# Shaping a minibinder against a VOC domain protein

Our target is a VOC domain-containing protein from Actinomycetota, and our binder is a helical miniprotein of 67 residues.

Target sequence: MELRYLYVGSPDVGRAVAAWLRVPGAKARWRFRHFGADVAAIDVGSAPVVLLADHRPPGSILPIYAVDDLDSSLETLEEAGWSRDVGPMGTPEGLACVVRHDDGGTIALLKVERPNAMDSAYADGANAHAVRLAAAP

Starting design: PSKKQRVKDGLLLVIFFNFILAPPDIDREEARRKVYKAIKVFKEEYPEFVKEIEEIEKKFDEVYNSQ

A model of the two together, with the target as the first chain:
Amino acid sequence: MELRYLYVGSPDVGRAVAAWLRVPGAKARWRFRHFGADVAAIDVGSAPVVLLADHRPPGSILPIYAVDDLDSSLETLEEAGWSRDVGPMGTPEGLACVVRHDDGGTIALLKVERPNAMDSAYADGANAHAVRLAAAP
Amino acid sequence: PSKKQRVKDGLLLVIFFNFILAPPDIDREEARRKVYKAIKVFKEEYPEFVKEIEEIEKKFDEVYNSQ
Repeated sequence: MELRYLYVGSPDVGRAVAAWLRVPGAKARWRFRHFGADVAAIDVGSAPVVLLADHRPPGSILPIYAVDDLDSSLETLEEAGWSRDVGPMGTPEGLACVVRHDDGGTIALLKVERPNAMDSAYADGANAHAVRLAAAP
Repeated sequence: PSKKQRVKDGLLLVIFFNFILAPPDIDREEARRKVYKAIKVFKEEYPEFVKEIEEIEKKFDEVYNSQ
């Protein structure tokens, strides 16, 4: 599996974006407010992409791993004592599932079928009917 | 991507950020209400894609009720 995203809780996404943009090479991919969520993506030049969101506890981190096969990854983790917390459920990129272990914490698994779909969904004009704010670099 | 796919992706993103990636101690009923509010808005704005929106709604119901 490959670490694709770090989903970081930030109570003020705008200030968090500004802080990240001071890092040499960092670029904002997008930012939106969508039905109560303020979320931004920061590209640091390599994986993982940093996702900043205001509805998670400040400083919390959810690692999101890309997997080749979601069912077999879930079976392997469940045999190792992990349990499903949420999903599987579709995302623009593919199926995702959140899993937990009392000693290992919480991670998300994502089968990436459409690797550009999240960026496309937030392209200017793509979500004009549902998106209150979209930010592009 | 087609307009149909962009509408589906928009709704899937609402579910992703507000429900799937929400912390486990969040009020799951409040997250559910946000998702259904978005579903209603999407059906009103995109009546030509109600079938596709309803497919997503059905899957969300299955996932929510299995929790």

No experiments inform this discussion: every structure and every effect on binding is a computational prediction.

The binder's first helix makes most of the contact, laying L12, L13, F16, F17, I20 and L21 along a largely nonpolar surface that includes target Y7, I64, M89, P92 and M118. Binder D9 forms a salt bridge with target R114. The second helix leans on target F35, and the third on target M89.

## 1. L12I and F17M

Are L12I and F17M likely to reinforce the interaction?

Result: No, likely greatly undermined. Binder L12 originally rests against target G90, T91 and P92, and binder F17 among target Y7, W30, V39 and Y122. The candidate has no reliable pose, so we can only suspect that altered branching or the lost ring spoils the fit.

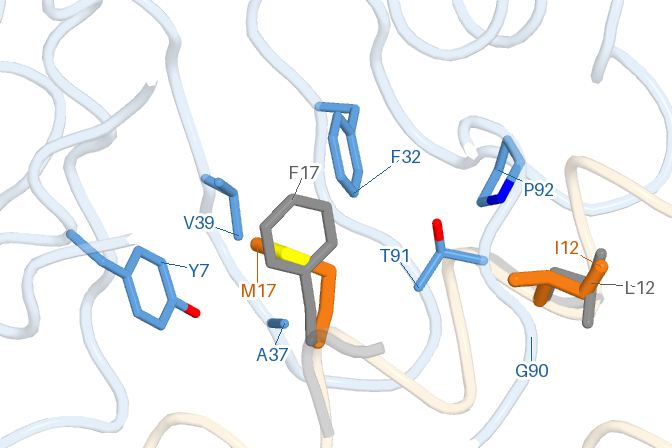
L12I and F17M overlaid on the earlier pose near target Y7, V39 and P92, with old side chains gray, new ones orange and target residues blue. Here and below, any dashes link polar atoms that lie close in one sampled model; a bond that most other predictions lack is treated as absent in the text.

## 2. L12I and F16Q

In what direction, if any, would L12I and F16Q move predicted binding?

Result: Sharply downward. Again the binder cannot be placed with confidence. Glutamine puts a polar amide where binder F16 meets target T91 and M118, a plausible cost, though the recurring L12I could also be responsible.

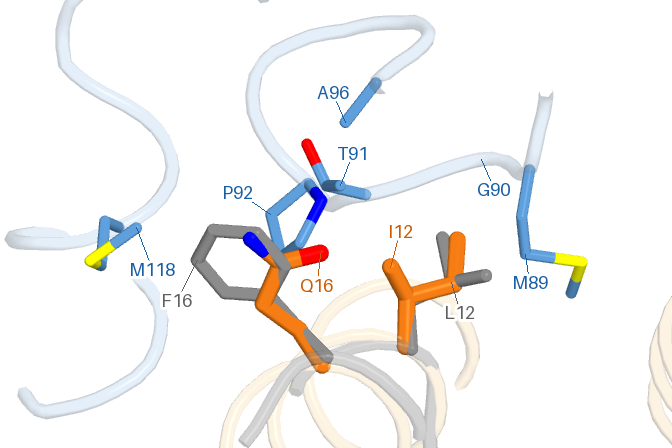
F16Q and L12I overlaid on the earlier pose near target T91, P92 and M118.

## 3. D9W and L12F

Is the pairing of D9W and L12F expected to enhance or reduce affinity?

Result: Expected to reduce it greatly. No dependable pose emerges. Tryptophan cannot keep the salt bridge to target R114, and both new rings may crowd target P92.

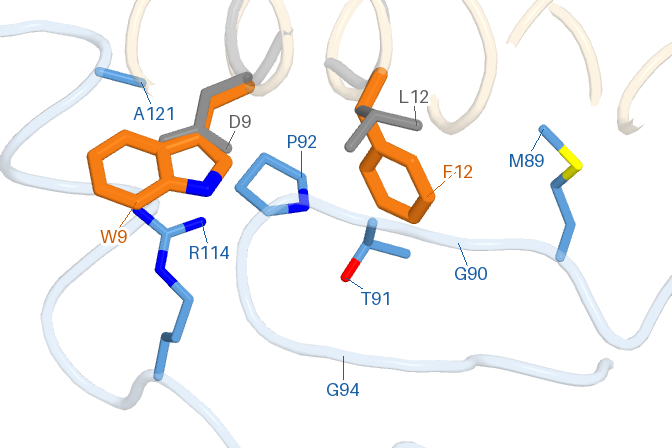
L12F and D9W overlaid on the earlier pose near target P92 and R114.

## 4. I20A and L21Q

Rank I20A with L21Q against the best design so far: which is predicted to bind more strongly?

Result: The starting design appears stronger. Binder position 20 gives up target V86 and M89, and position 21 gives up target Y7 and I64. New hydrogen bonds to target R56 and the backbone of target H55 apparently cannot repay the lost nonpolar contact.

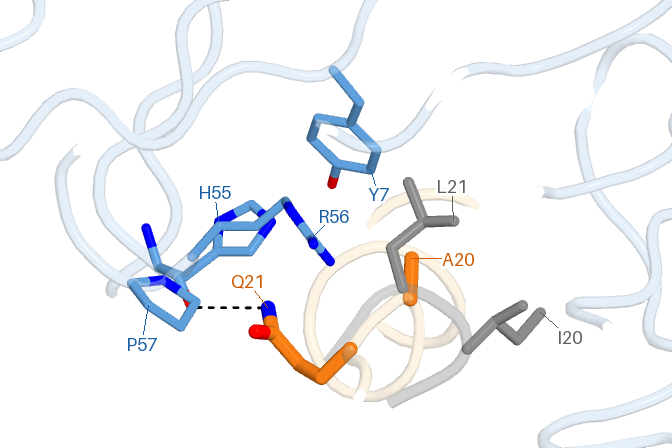
L21Q and I20A near target Y7, H55 and R56, with the old binder overlaid on the new pose.

## 5. N18H and K59E

As we decide what to keep, should the candidate with N18H and K59E bind worse than the best design so far?

Result: No, it is predicted to bind better, and both edits carry forward. Where asparagine only grazes the target, binder H18 hydrogen-bonds to the backbone of target H34 and sets its ring against target F35 and H55. In the third helix, binder E59 retains target M89 and adds a hydrogen bond to the backbone of target G90. Either edit could explain the gain.

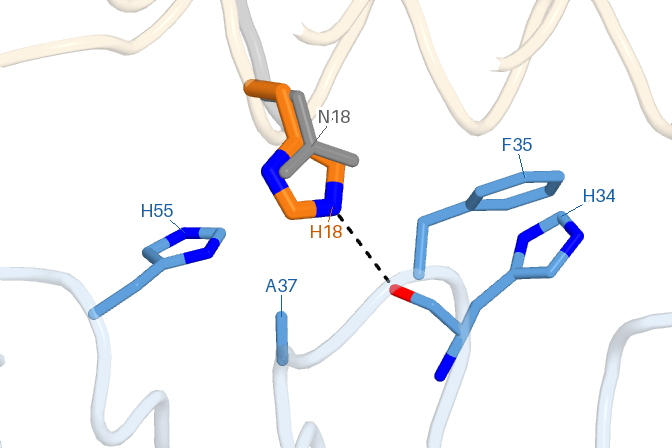
N18H beside target H34, F35 and H55.

## 6. F17G and A38I

Are F17G and A38I likely to strengthen the interaction?

Result: No, likely weakened. Glycine removes the ring lying against target Y7, V39, L51 and M118, probably leaving a gap and loosening the helix. In the second helix, binder I38 merely keeps alanine's contact with target F35.

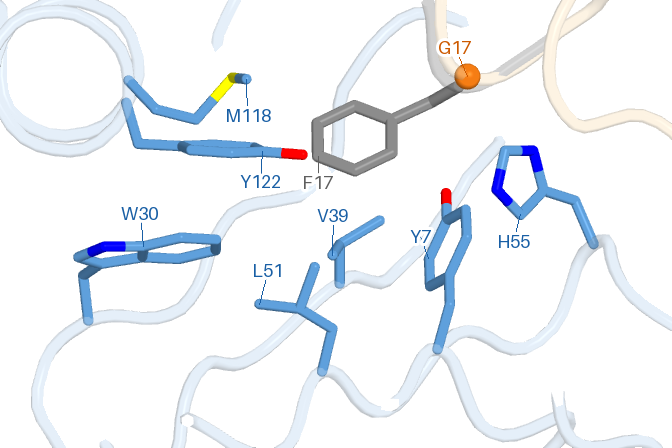
F17G near target Y7, V39, L51 and M118.

## 7. G10R and A22K

Which way, if any, would G10R and A22K shift predicted binding?

Result: Upward, and both join the best design so far. Binder R10 reaches target N127 and forms a salt bridge with target D124, which glycine cannot do. Just past the first helix, binder K22 gains a backbone hydrogen bond with target R56. That bond does not use lysine's charge, so any benefit from the side chain may be indirect.

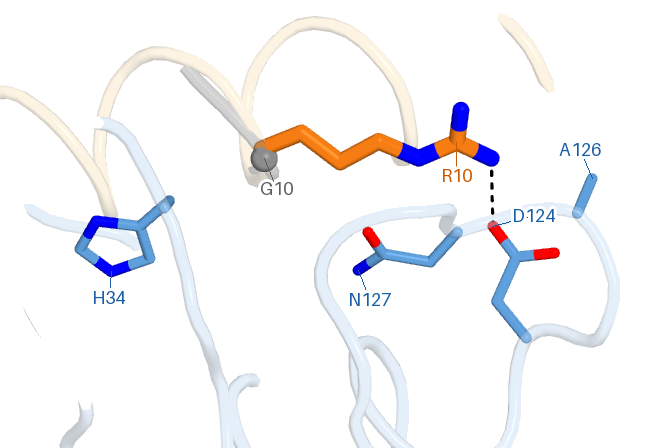
G10R beside target D124, A126 and N127.

## 8. D9M and R10Y

Should we expect D9M and R10Y to be affinity-enhancing or affinity-reducing?

Result: Expected to be strongly reducing. Binder M9 touches target P92 and A121, and binder Y10 stays against target N127. Both are neutral, however, so the salt bridges to target R114 and D124 disappear, and nonpolar contact seems a poor replacement.

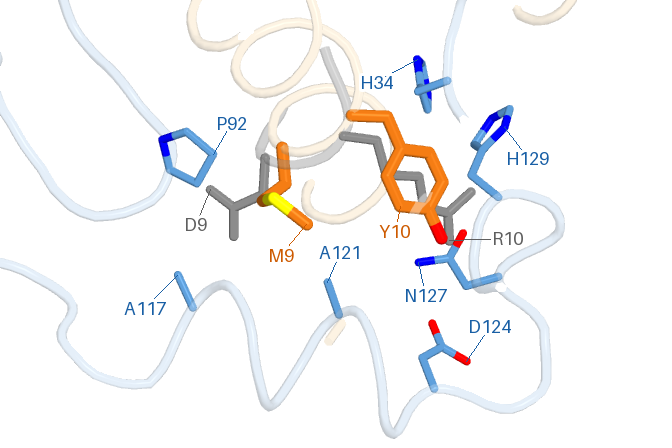
R10Y and D9M near target P92, A121, D124 and N127.

## 9. R10G and V50I

Set R10G with V50I against the best design so far: which binds more strongly in the prediction?

Result: Neither; they look about equivalent, and the edits are not kept. Glycine surrenders the bridge to target D124, while binder position 50 has no lasting target contact either way. That bridge thus looks dispensable, which casts suspicion on losing binder D9 in candidate 8.

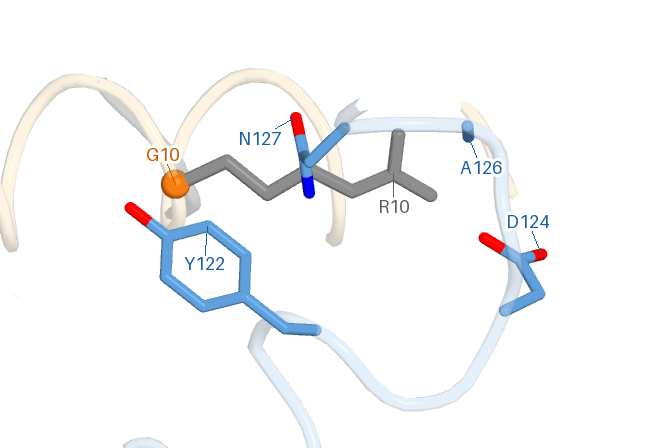
R10G beside target D124, A126 and N127.

## 10. D9Y and F16T

Should the candidate with D9Y and F16T bind worse than the best design so far?

Result: Yes, far worse by prediction. Binder Y9 touches and hydrogen-bonds to target R114, but no longer pairs with its charge. Binder T16 still meets target T91, with much less nonpolar surface than phenylalanine offers. Both changes may contribute.

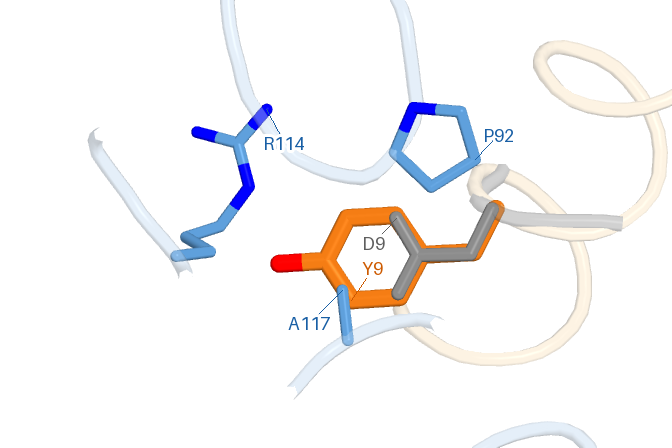
D9Y beside target P92, R114 and A117.

## 11. L13E and E59I

Is the interaction likely to be reinforced by L13E and E59I?

Result: No, likely severely undermined, with no trustworthy pose. Binder L13 nestles against target F32, H34 and M118, where burying a charge would probably be costly. Isoleucine at binder position 59 also lacks a side-chain partner for the backbone of target G90.

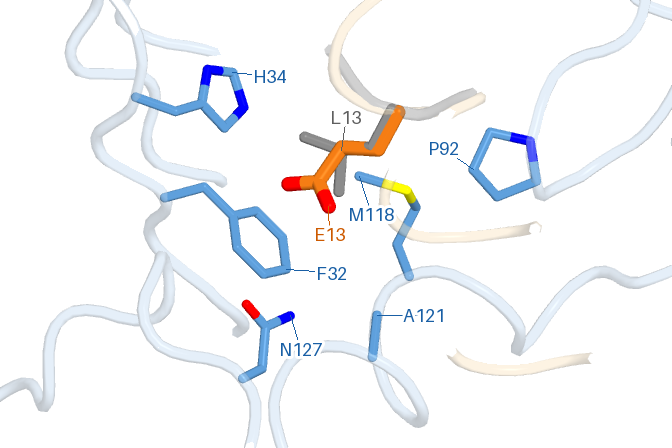
L13E near target F32, H34 and M118.

## 12. I20Y and K22F

Where, if anywhere, would I20Y and K22F move predicted binding?

Result: Far downward. Binder Y20 keeps target V86 and M89 and even hydrogen-bonds to the latter's backbone. Binder F22, however, loses the backbone bond with target R56, and binder H18 loses its bond to target H34. The added bulk may unsettle this end of the helix.

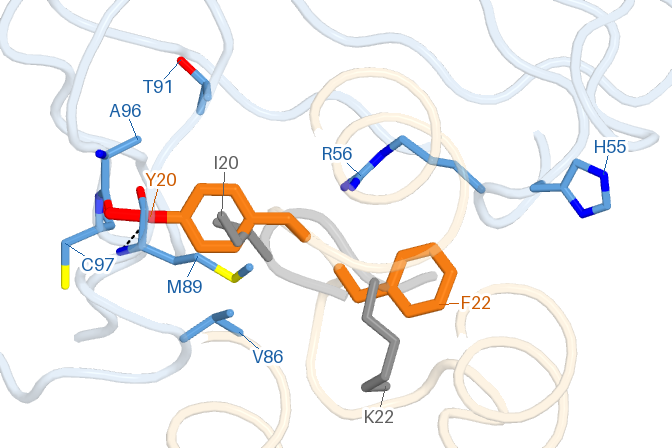
I20Y and K22F near target H55, R56, V86 and M89.

## 13. F17W and L21F

Are F17W and L21F together expected to raise or lower affinity?

Result: Expected to lower it greatly. Binder W17 trades target H34 and M118 for target L51 and a hydrogen bond to target Y122. Binder F21 keeps leucine's partners and adds target V98 and A108. These contacts do not explain the drop, though crowding is possible.

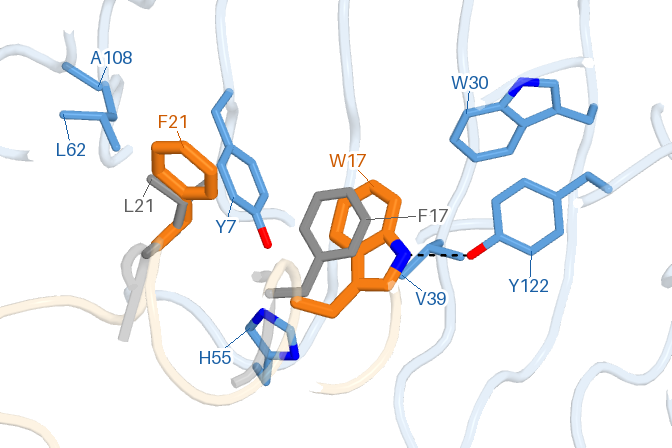
F17W and L21F near target Y7, W30, L62 and Y122.

## 14. D9N and L12A

Which is predicted to bind more strongly, the candidate with D9N and L12A or the best design so far?

Result: The best design so far, by a wide margin. Asparagine preserves aspartate's size but loses the bridge to target R114. Alanine keeps target P92 but falls short of target T91. This again suggests that charge matters at binder position 9, although the smaller residue at 12 confounds the test.

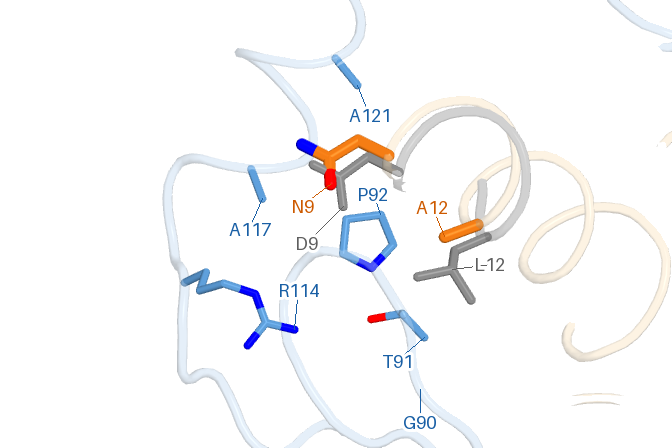
D9N and L12A near target T91, P92 and R114.

## 15. P1D and Q67Y

Would P1D and Q67Y, at the binder's two ends, make it bind worse than the best design so far?

Result: Yes, it is predicted to bind worse. Binder D1 loses proline's faint contact with target R114. Binder Y67 exchanges a hydrogen bond to the backbone of target D85 for one to target G87, and rests against target V86. These peripheral changes offer no clear explanation.

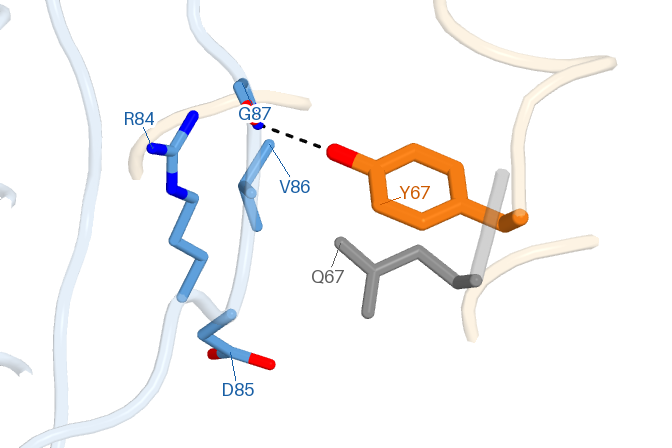
Q67Y beside target D85, V86 and G87.

## 16. F16W and D25L

Are F16W and D25L likely to reinforce binding?

Result: No, likely undermined. Binder W16 extends beyond target T91 to target I64, P92 and A96, while binder F17 loses target Y7. In the binder's loop, L25 gives up aspartate's glancing contact with target H55 and P57. The cost could come from a crowded ring or an exposed leucine.

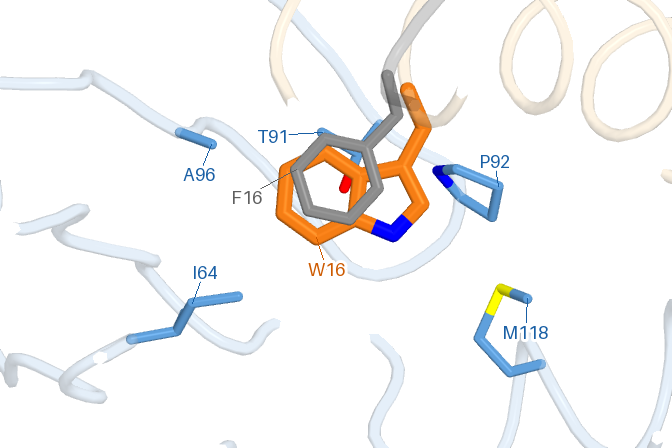
F16W near target I64, T91, P92 and A96.

## 17. I20Y and L21Y

In what direction, if any, would I20Y and L21Y push predicted binding?

Result: Steeply downward. Binder Y20 moves from target V86 and M89 to target T91, A96 and V98. Binder Y21 retains target L62 and the backbone bond with target R56, but loses target Y7 and I64. Adjacent tyrosines may be too large for the sites their smaller predecessors occupy.

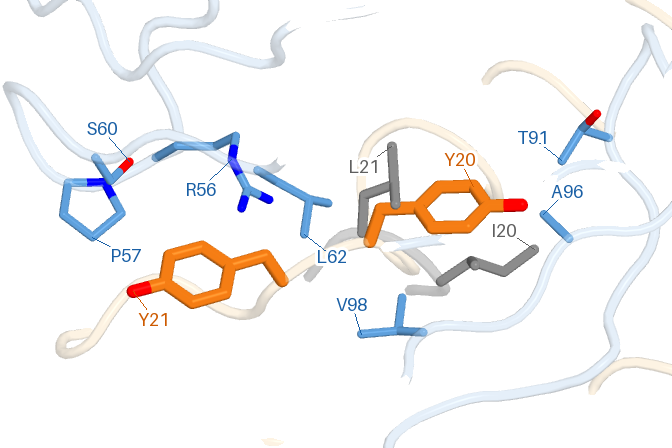
I20Y and L21Y near target R56, L62, T91 and V98.

## 18. F16W and L21V

Is F16W with L21V expected to be affinity-enhancing or affinity-reducing?

Result: Expected to be strongly enhancing, and both edits are kept. Binder V21 withdraws from target L62 and I64 while holding target Y7 and the backbone bond with target R56. Binder W16 now spans target Y7, I64, T91 and M118. Since the same tryptophan accompanies a loss in candidate 16, valine may be making room for it. The absence of D25L could also matter, and neither edit is tested alone.

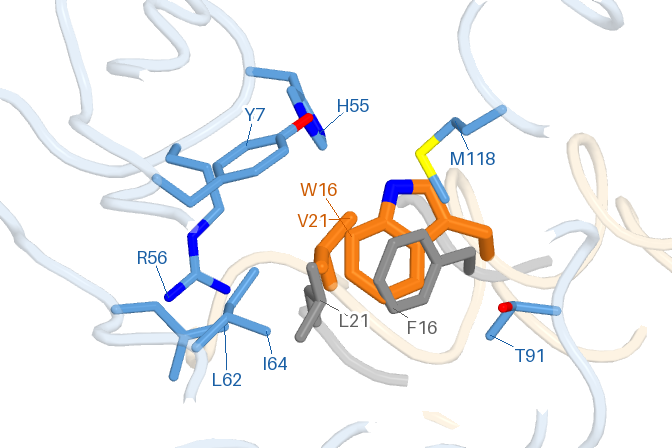
L21V and F16W near target Y7, I64, T91 and M118.

## What the target asks of a binder

Candidate 18 is the best overall and is predicted to bind far better than the start. It carries G10R, F16W, N18H, L21V, A22K and K59E.

Final design: PSKKQRVKDRLLLVIWFHFIVKPPDIDREEARRKVYKAIKVFKEEYPEFVKEIEEIEKEFDEVYNSQ

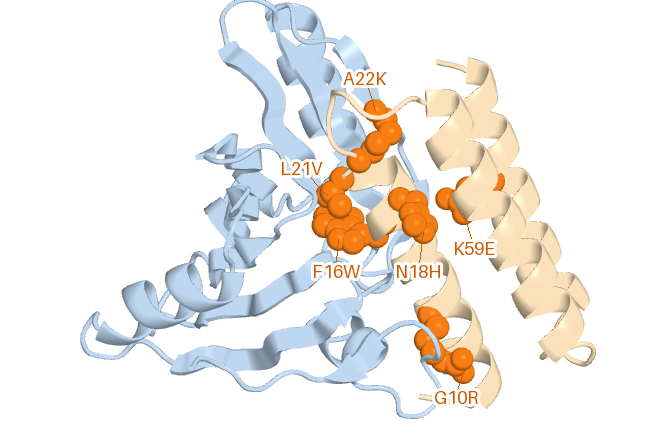
The whole final complex, with the target pale blue, the binder pale orange and side chains that differ from the start as orange spheres.

The predictions favor a first helix with a closely fitted nonpolar face. On the binder, that means leucine at 12 against target G90 to P92, leucine at 13 against target M118, phenylalanine at 17 by target H34 and F35, and isoleucine at 20 against target M89. Tryptophan at 16 is favored together with a compact valine at 21, both meeting target Y7.

Around this face, the predictions favor binder D9 opposite target R114, H18 beside target F35, K22 with its backbone bond to target R56, and E59 by the backbone of target G90. Binder R10 complements target D124 but appears optional.

Because the edits come in pairs, individual preferences remain inferences. The predictions argue against neutralizing binder position 9, putting polar side chains at 13, 16 or 21, replacing L12 or F17, and placing aromatic rings at 20 to 22. Added bulk seems to pay only where neighboring side chains leave room for it.